# Fitting a minibinder to the CapW WYL domain

The surface covered by the binder combines a largely nonpolar helix face, neighbouring loops, and strands bearing leucine, histidine and tryptophan side chains. It belongs to the WYL domain of CapW, a DNA-binding transcriptional repressor from Pseudomonas aeruginosa. The binder is a 91-residue miniprotein.

Target sequence: GRRLNADIVGVILRAIRETGFIEVFYQSLTDPEGGERMLSPHALVHDGNRWHVRAYCHKRKAFRDFSLTRIKCCKYVGQDR

Starting binder sequence: QRFYETKVRIAEAVEKLWPGIEVLEVEILSASKKGTTFIVRIKFRDPNGNIRERHAIAVRNEKDGSVEIVAVHHGYNAGSKISLRPEDLLQ

Modelled complex:
Amino acid sequence: GRRLNADIVGVILRAIRETGFIEVFYQSLTDPEGGERMLSPHALVHDGNRWHVRAYCHKRKAFRDFSLTRIKCCKYVGQDR
Amino acid sequence: QRFYETKVRIAEAVEKLWPGIEVLEVEILSASKKGTTFIVRIKFRDPNGNIRERHAIAVRNEKDGSVEIVAVHHGYNAGSKISLRPEDLLQ
């Protein structure tokens, strides 16, 4: 798979630590052009194969796992809740 | 030379968390632009003498250069929060 980007991981870790929002550009197999997501990240997880961030997805109003290698850009927006 | 001291501190942090292992190599797979977040591959000898490799995520404090290991891959299922447990490295 694709290599992890430490800059992206750093932003995610900050948001987990601070209970913050991030804005990501995410590409999936079903949406290869990708799209923006507003996420509230909770944990980094590894499923035996790939790293994911478990986050509340504000678009879907549900917790989802997002593959870290499919996050193309990521910025810290601020704290939520 | 680049990140040499950080690699040394990562090895020290790993050995401190998991007594009885010997870190043989730290390879930086990715480093943040600020030099504060690192994705690494760690090659180590476990207490039984077996050579193993794990990926880890480390954070470096800008003020004093100290390093914290914040995640280690050992093949457990999805759903775990970021955590460090001594057994996560050795399985």
């Amino acid at each position: 798979g694709r290599r992890l980007n430490a800059d992206i991981v750093g932003v995610i870790l900050r948001a987990i630590r601070e209970t913050g929002f991030i804005e990501v550009f995410y590409q999936s197999l079903t949406d290869p052009e990708g799209g923006e997501r507003m996420l509230s990240p909770h944990a980094l997880v590894h499923d035996g194969n790939r790293w994911h961030v478990r986050a509340y997805c504000h678009k879907r109003k549900a917790f989802r796992d997002f593959s870290l290698t499919r996050i193309k850009c990521c910025k810290y927006v601020g704290q939520d809740r | 030379q680049r990140f040499y001291e950080t690699k040394v501190r990562i090895a020290e942090a790993v050995e401190k968390l998991w007594p009885g292992i010997e870190v043989l190599e730290v390879e930086i797979l990715s480093a943040s632009k600020k030099g504060t977040t690192f994705i690494v591959r760690i090659k180590f000898r476990d207490p039984n003498g077996n050579i193993r490799e794990r990926h880890a995520i480390a954070v470096r404090n800008e003020k004093d250069g100290s390093v914290e290991i914040v995640a280690v891959h050992h093949g457990y299922n999805a759903g775990s929060k970021i955590s460090l447990r001594p057994e996560d490295l050795l399985q």

Nothing here is measured; every structure and outcome is computed. Each trial mutates the baseline, meaning the best binder so far, and is compared with it.

## Trial 1

Binder residues L17 in the first helix, H55 in the third strand, and E62 and S83 in loops make no lasting contact with the target. What follows from combining L17I, H55S, E62P and S83K?

Prediction: The result is a far better predicted binder, and all four mutations enter the baseline. S55 lies against target W51 and hydrogen-bonds to it. The binder shifts, bringing its L29 and S30 against target L4 and its I57 against target L44. This closer seating may explain the gain, but no single mutation can take the credit.

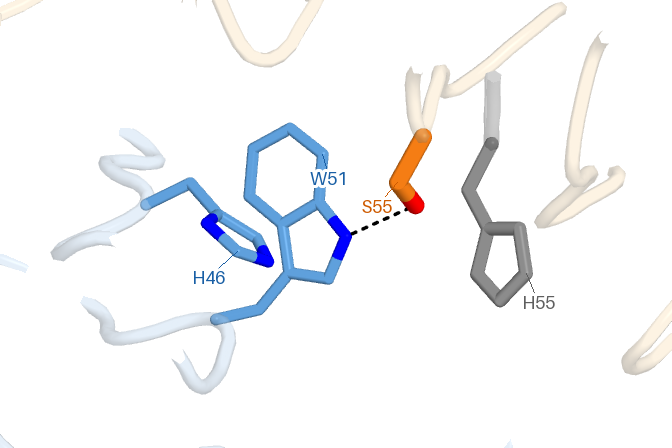
H55S beside target H46 and W51, with the old side chain gray, the new one orange and target residues blue. The close-ups each come from a single predicted structure, whose polar contacts are dashed; the discussion ignores those that don't recur across predictions.

## Trial 2

The binder's A31 grazes target A6 and D7, while its K33 rests on D7 and bonds to it through the backbone. On the fourth strand, V70 meets target L13 and A71 meets target W51. How do A31F, K33H, V70L and A71L fare together?

Prediction: The predicted effect is strongly negative, so the baseline stands. H33 adds a hydrogen bond to target D7, but F31 gains nothing, and L70 and L71 only brush their partners. The binder moves, loosening its hold near target L4 and A6. The larger side chains may disturb a close fit, though their effects cannot be separated here.

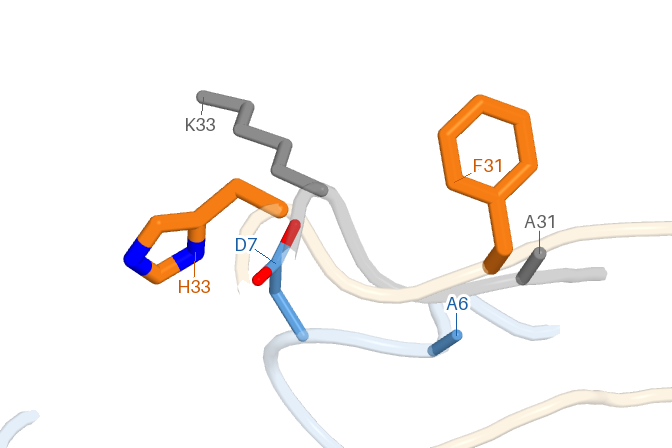
K33H and A31F with target A6 and D7.

## Trial 3

On the binder's second strand, I39 touches target L4, A6 and V9. Its third-strand A56 skims target W51, while loop residues I82 and K83 have no stable partner. What do I39T, A56L, I82R and K83Y do?

Prediction: This is a far poorer predicted binder, and the set is dropped. The binder shifts, T39 reaches only target L4, and the other new residues make no lasting contact. A smaller, polar threonine plausibly covers the nonpolar patch less well, although the other mutations may share the blame.

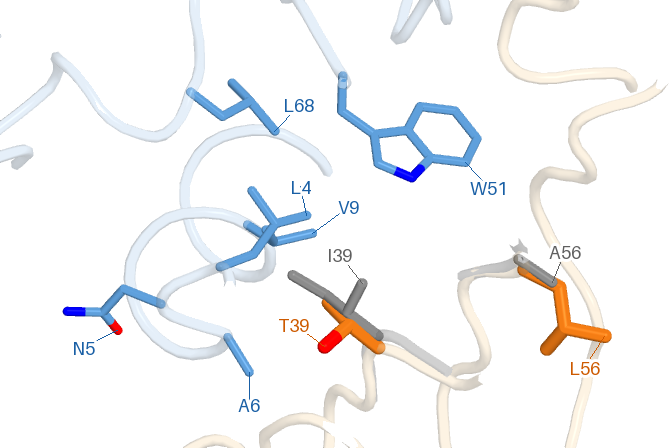
I39T and A56L with target L4, N5, A6, V9, W51 and L68.

## Trial 4

Binder A56 has only a glancing contact with target W51. What happens with A56F alone?

Prediction: The predicted effect is negative, and alanine stays. F56 finds no steady partner, and in the shifted complex binder S30 loses its hydrogen bond to the backbone of target L4. Side chains alternate sides along a strand, so with positions 55 and 57 facing the target, a large residue at 56 may crowd the binder's own interior.

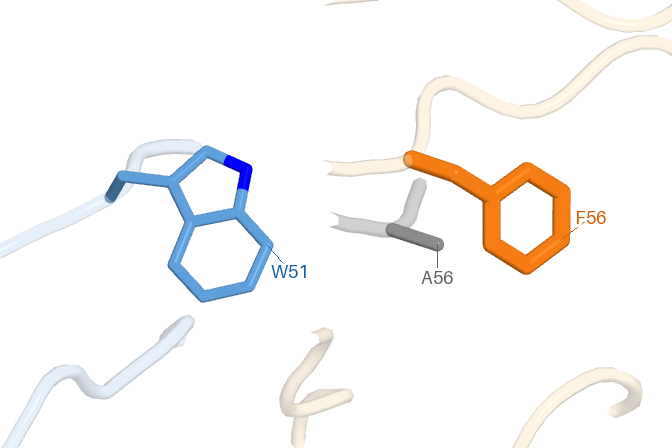
A56F with target W51.

## Trial 5

T37, on the binder's second strand, lies against target helix residues A6, V9 and G10. How does T37V compare?

Prediction: Valine gives a better predicted binder and joins the baseline. It keeps target A6 and V9 but no longer touches G10, and binder Y76 gains a hydrogen bond to target R54. Valine resembles threonine in shape, with a methyl replacing the hydroxyl, which probably suits this nonpolar face.

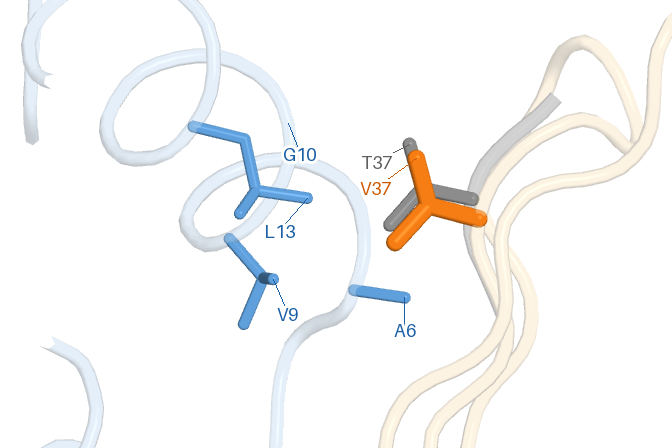
T37V with target A6, V9, G10 and L13.

## Trial 6

Binder loop residue H73 touches target H46 and G48, and hydrogen-bonds to the backbone of G48. What is the effect of H73Q?

Prediction: The predicted effect is positive, and Q73 is carried forward. The binder shifts, Q73 touches only target H46, and the bond from binder Y76 to target R54 disappears. These losses do not explain the gain, though a flexible amide may fit here more easily than a ring.

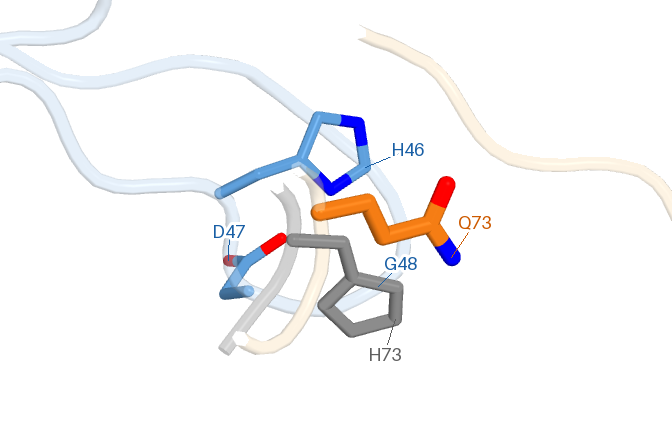
H73Q with target H46, D47 and G48.

## Trial 7

Binder Q73 now rests against target H46. What does Q73Y change?

Prediction: Tyrosine makes a poorer predicted binder, so glutamine remains. Y73 reaches target H46 and G48, and the binder moves so that its P86 and L89 also meet the target. Both histidine and tyrosine trail glutamine, which suggests that a rigid aromatic ring sits awkwardly here.

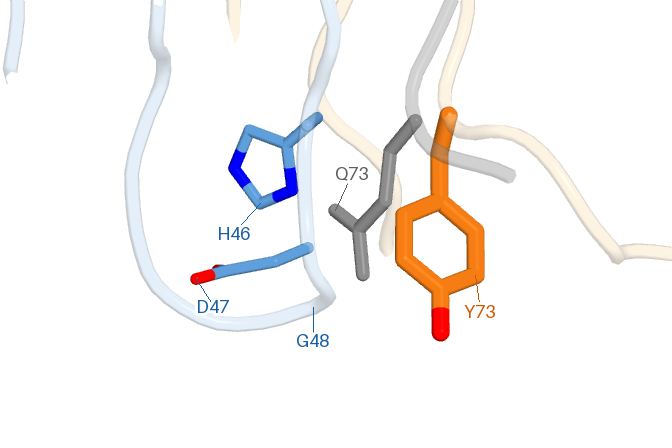
Q73Y with target H46, D47 and G48.

## Trial 8

A78 lies in a binder loop with no consistent target contact. How does the design respond to A78F?

Prediction: Predicted binding is essentially unchanged, and the mutation is not kept. F78 reaches target L13 and I16, while binder N77 meets target A43 and L44. The ring suits its nonpolar partners, but the cost of holding a loop in place may offset that benefit.

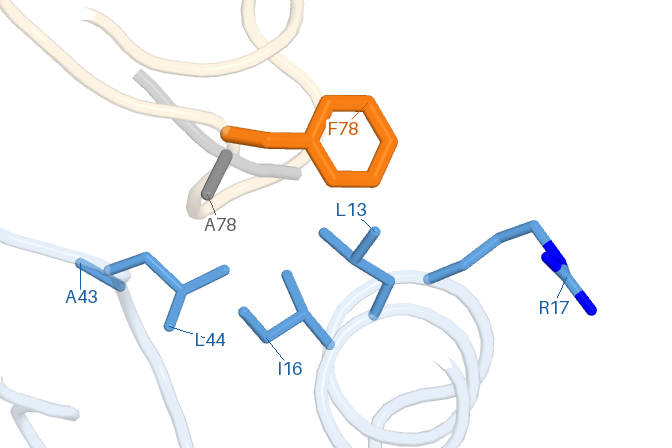
A78F with target L13, I16, R17, A43 and L44.

## Trial 9

Binder loop residue K33 leans on target D7 and hydrogen-bonds to it through its own backbone. What comes of K33A?

Prediction: The predicted effect is neutral, and the baseline keeps lysine. A33 gives up the packing against target D7 but preserves the backbone bond. This suggests that the main chain matters more here than lysine's length or charge.

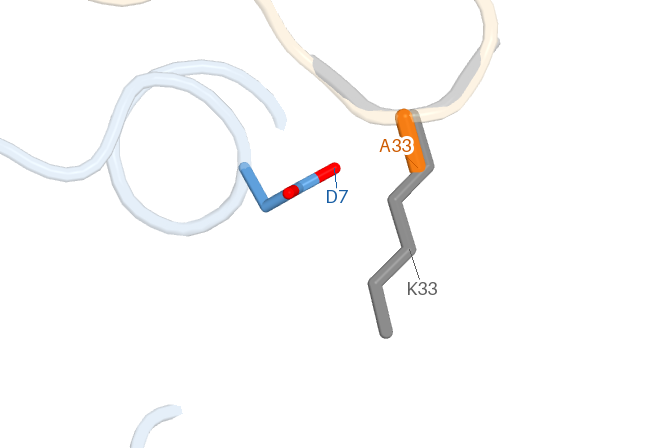
K33A with target D7.

## Trial 10

Binder S55 touches and hydrogen-bonds to target W51. The binder's I42, on the second strand, and P62 and Q91, in loops, lack steady target contacts. What results from I42V, S55H, P62E and Q91N?

Prediction: The variant is about equal as a predicted binder, and none of its mutations is kept. H55 loses the hydrogen bond but lies against target H46 and W51, perhaps compensating. Two mutations from trial 1 are reversed without net cost, so neither S55 nor P62 appears essential in this setting.

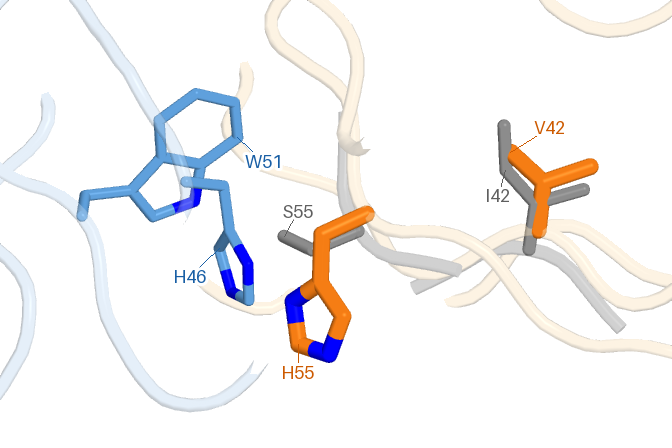
S55H and I42V with target H46 and W51.

## Trial 11

Binder K33 still holds target D7 by packing and a backbone bond. What does K33H do on its own?

Prediction: There is little change in predicted binding, and the baseline holds. The binder shifts, and H33 keeps both interactions while adding a hydrogen bond to target D7, which may be worth little in competition with water. The loss in trial 2 therefore probably owes more to the other mutations, although the baseline differs.

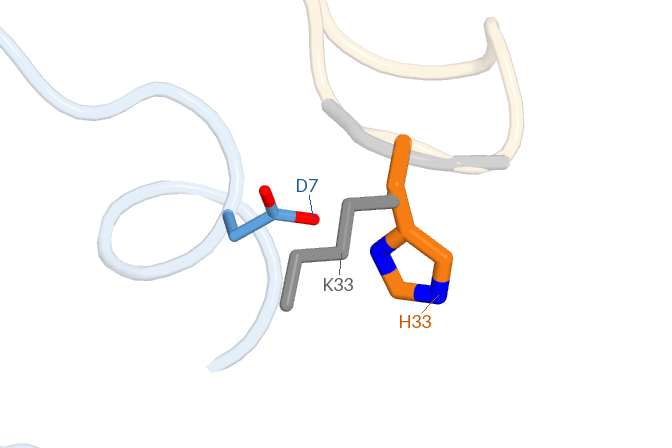
K33H with target D7.

## Trial 12

V70, on the binder's fourth strand, sits against target L13. How does V70E fare?

Prediction: The predicted effect is slightly negative, and valine is retained. E70 still touches target L13. Its methylene groups may replace some of valine's packing, while its charged tip is probably a less suitable neighbour for leucine.

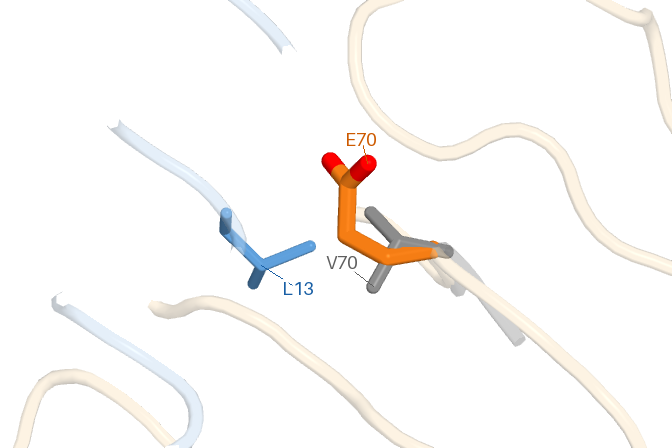
V70E with target L13.

## Trial 13

E15, in the binder's first helix, has no regular contact with the target. What follows from E15T?

Prediction: Predicted binding stays about level, and the baseline is unchanged. T15 also makes no steady contact, which likely explains why the loss of charge matters little. Contacts gained elsewhere, including binder S80 with target H42 and A43, bring no clear advantage.

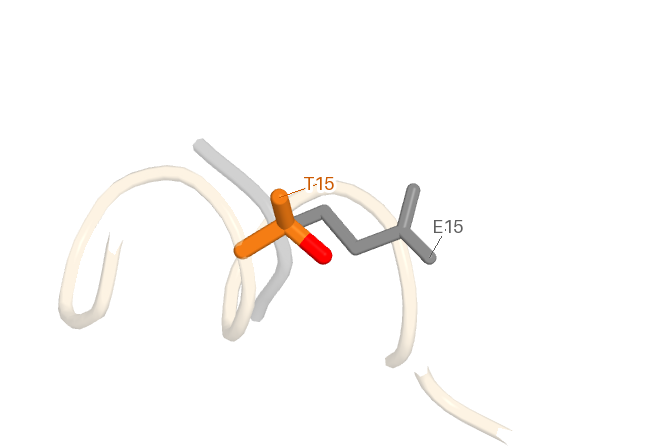
E15T, with no target residue near enough to be drawn.

## Trial 14

On the binder's first strand, S30 touches target L4 and hydrogen-bonds to the backbone of both L4 and A6. What is the effect of S30E?

Prediction: The mutant is a poorer predicted binder and is set aside. E30 forms a salt bridge with target R3 and still touches L4, but the backbone bonds vanish. Binder L29, V37 and I39 also lose contact with target L4, A6 and V9, respectively. The short hydroxyl side chain seems to secure a close approach that the charge pair cannot replace.

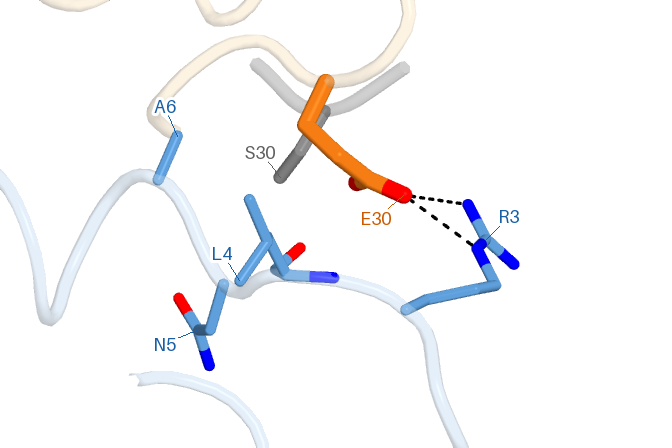
S30E with target R3, L4, N5 and A6.

## Trial 15

Binder loop residue S32 sits against target A6 and the acidic D7. What happens with S32R?

Prediction: The predicted effect is large and negative, so serine stays. R32 keeps those neighbours and extends to target G10, but forms no salt bridge with D7. Packing is lost between binder K33 and target D7, and between binder V37 and target A6. Arginine is probably too bulky so close to the helix.

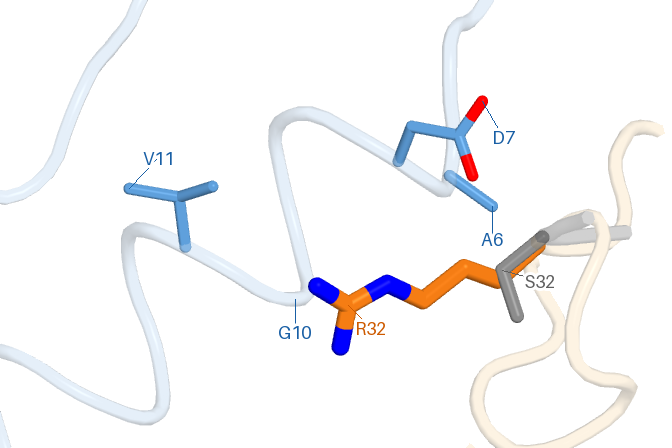
S32R with target A6, D7, G10 and V11.

## Trial 16

I57, on the binder's third strand, nestles among target V9, L44 and W51. How does I57F compare?

Prediction: Phenylalanine yields a poorer predicted binder and is not adopted. F57 keeps these partners and adds target L68, but the binder shifts and its L29 and S30 lose their hold on target L4. The larger ring appears to gain local contact at the expense of the fit nearby.

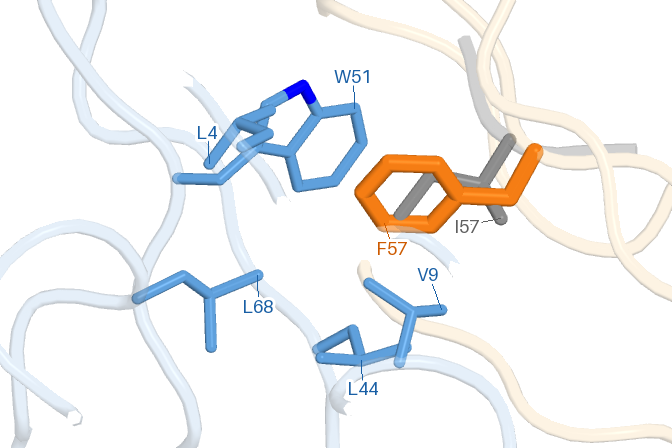
I57F with target L4, V9, L44, W51 and L68.

## What the target wants from a binder

The best design is the baseline set in trial 6, carrying L17I, T37V, H55S, E62P, H73Q and S83K. It is a far better predicted binder than the starting design, and its interface is modelled with confidence.

Final binder sequence: QRFYETKVRIAEAVEKIWPGIEVLEVEILSASKKGTVFIVRIKFRDPNGNIRERSAIAVRNPKDGSVEIVAVQHGYNAGSKIKLRPEDLLQ

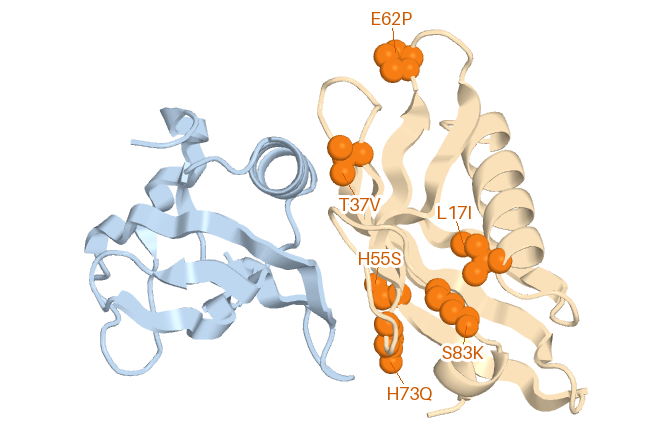
The whole final complex, with the target pale blue, the binder pale orange and side chains that differ from the start as orange spheres.

The predictions favor a binder sheet with modestly sized nonpolar side chains. Binder V37 and I39 cover target A6 and V9, binder L29 and I39 meet target L4, and binder I57 spans target V9, L44 and W51. Binder V70 and A71 extend this surface to target L13 and W51.

Around that centre, they favor serine at binder position 30 to bond with the target backbone, a small residue at 32, and glutamine at 73 beside target H46. Binder position 33 holds target D7 through its backbone and tolerates lysine, alanine or histidine. At binder position 55, serine bonds to target W51, though histidine also appears acceptable.

The predictions argue against glutamate at binder position 30, arginine at 32, phenylalanine at 56 or 57, aromatic rings at 73 and, mildly, a negative charge at 70. Threonine at 39 is suspect, although tested only in combination. Overall, they favor preserving the close fit around target L4, A6 and V9 over adding contacts with larger side chains.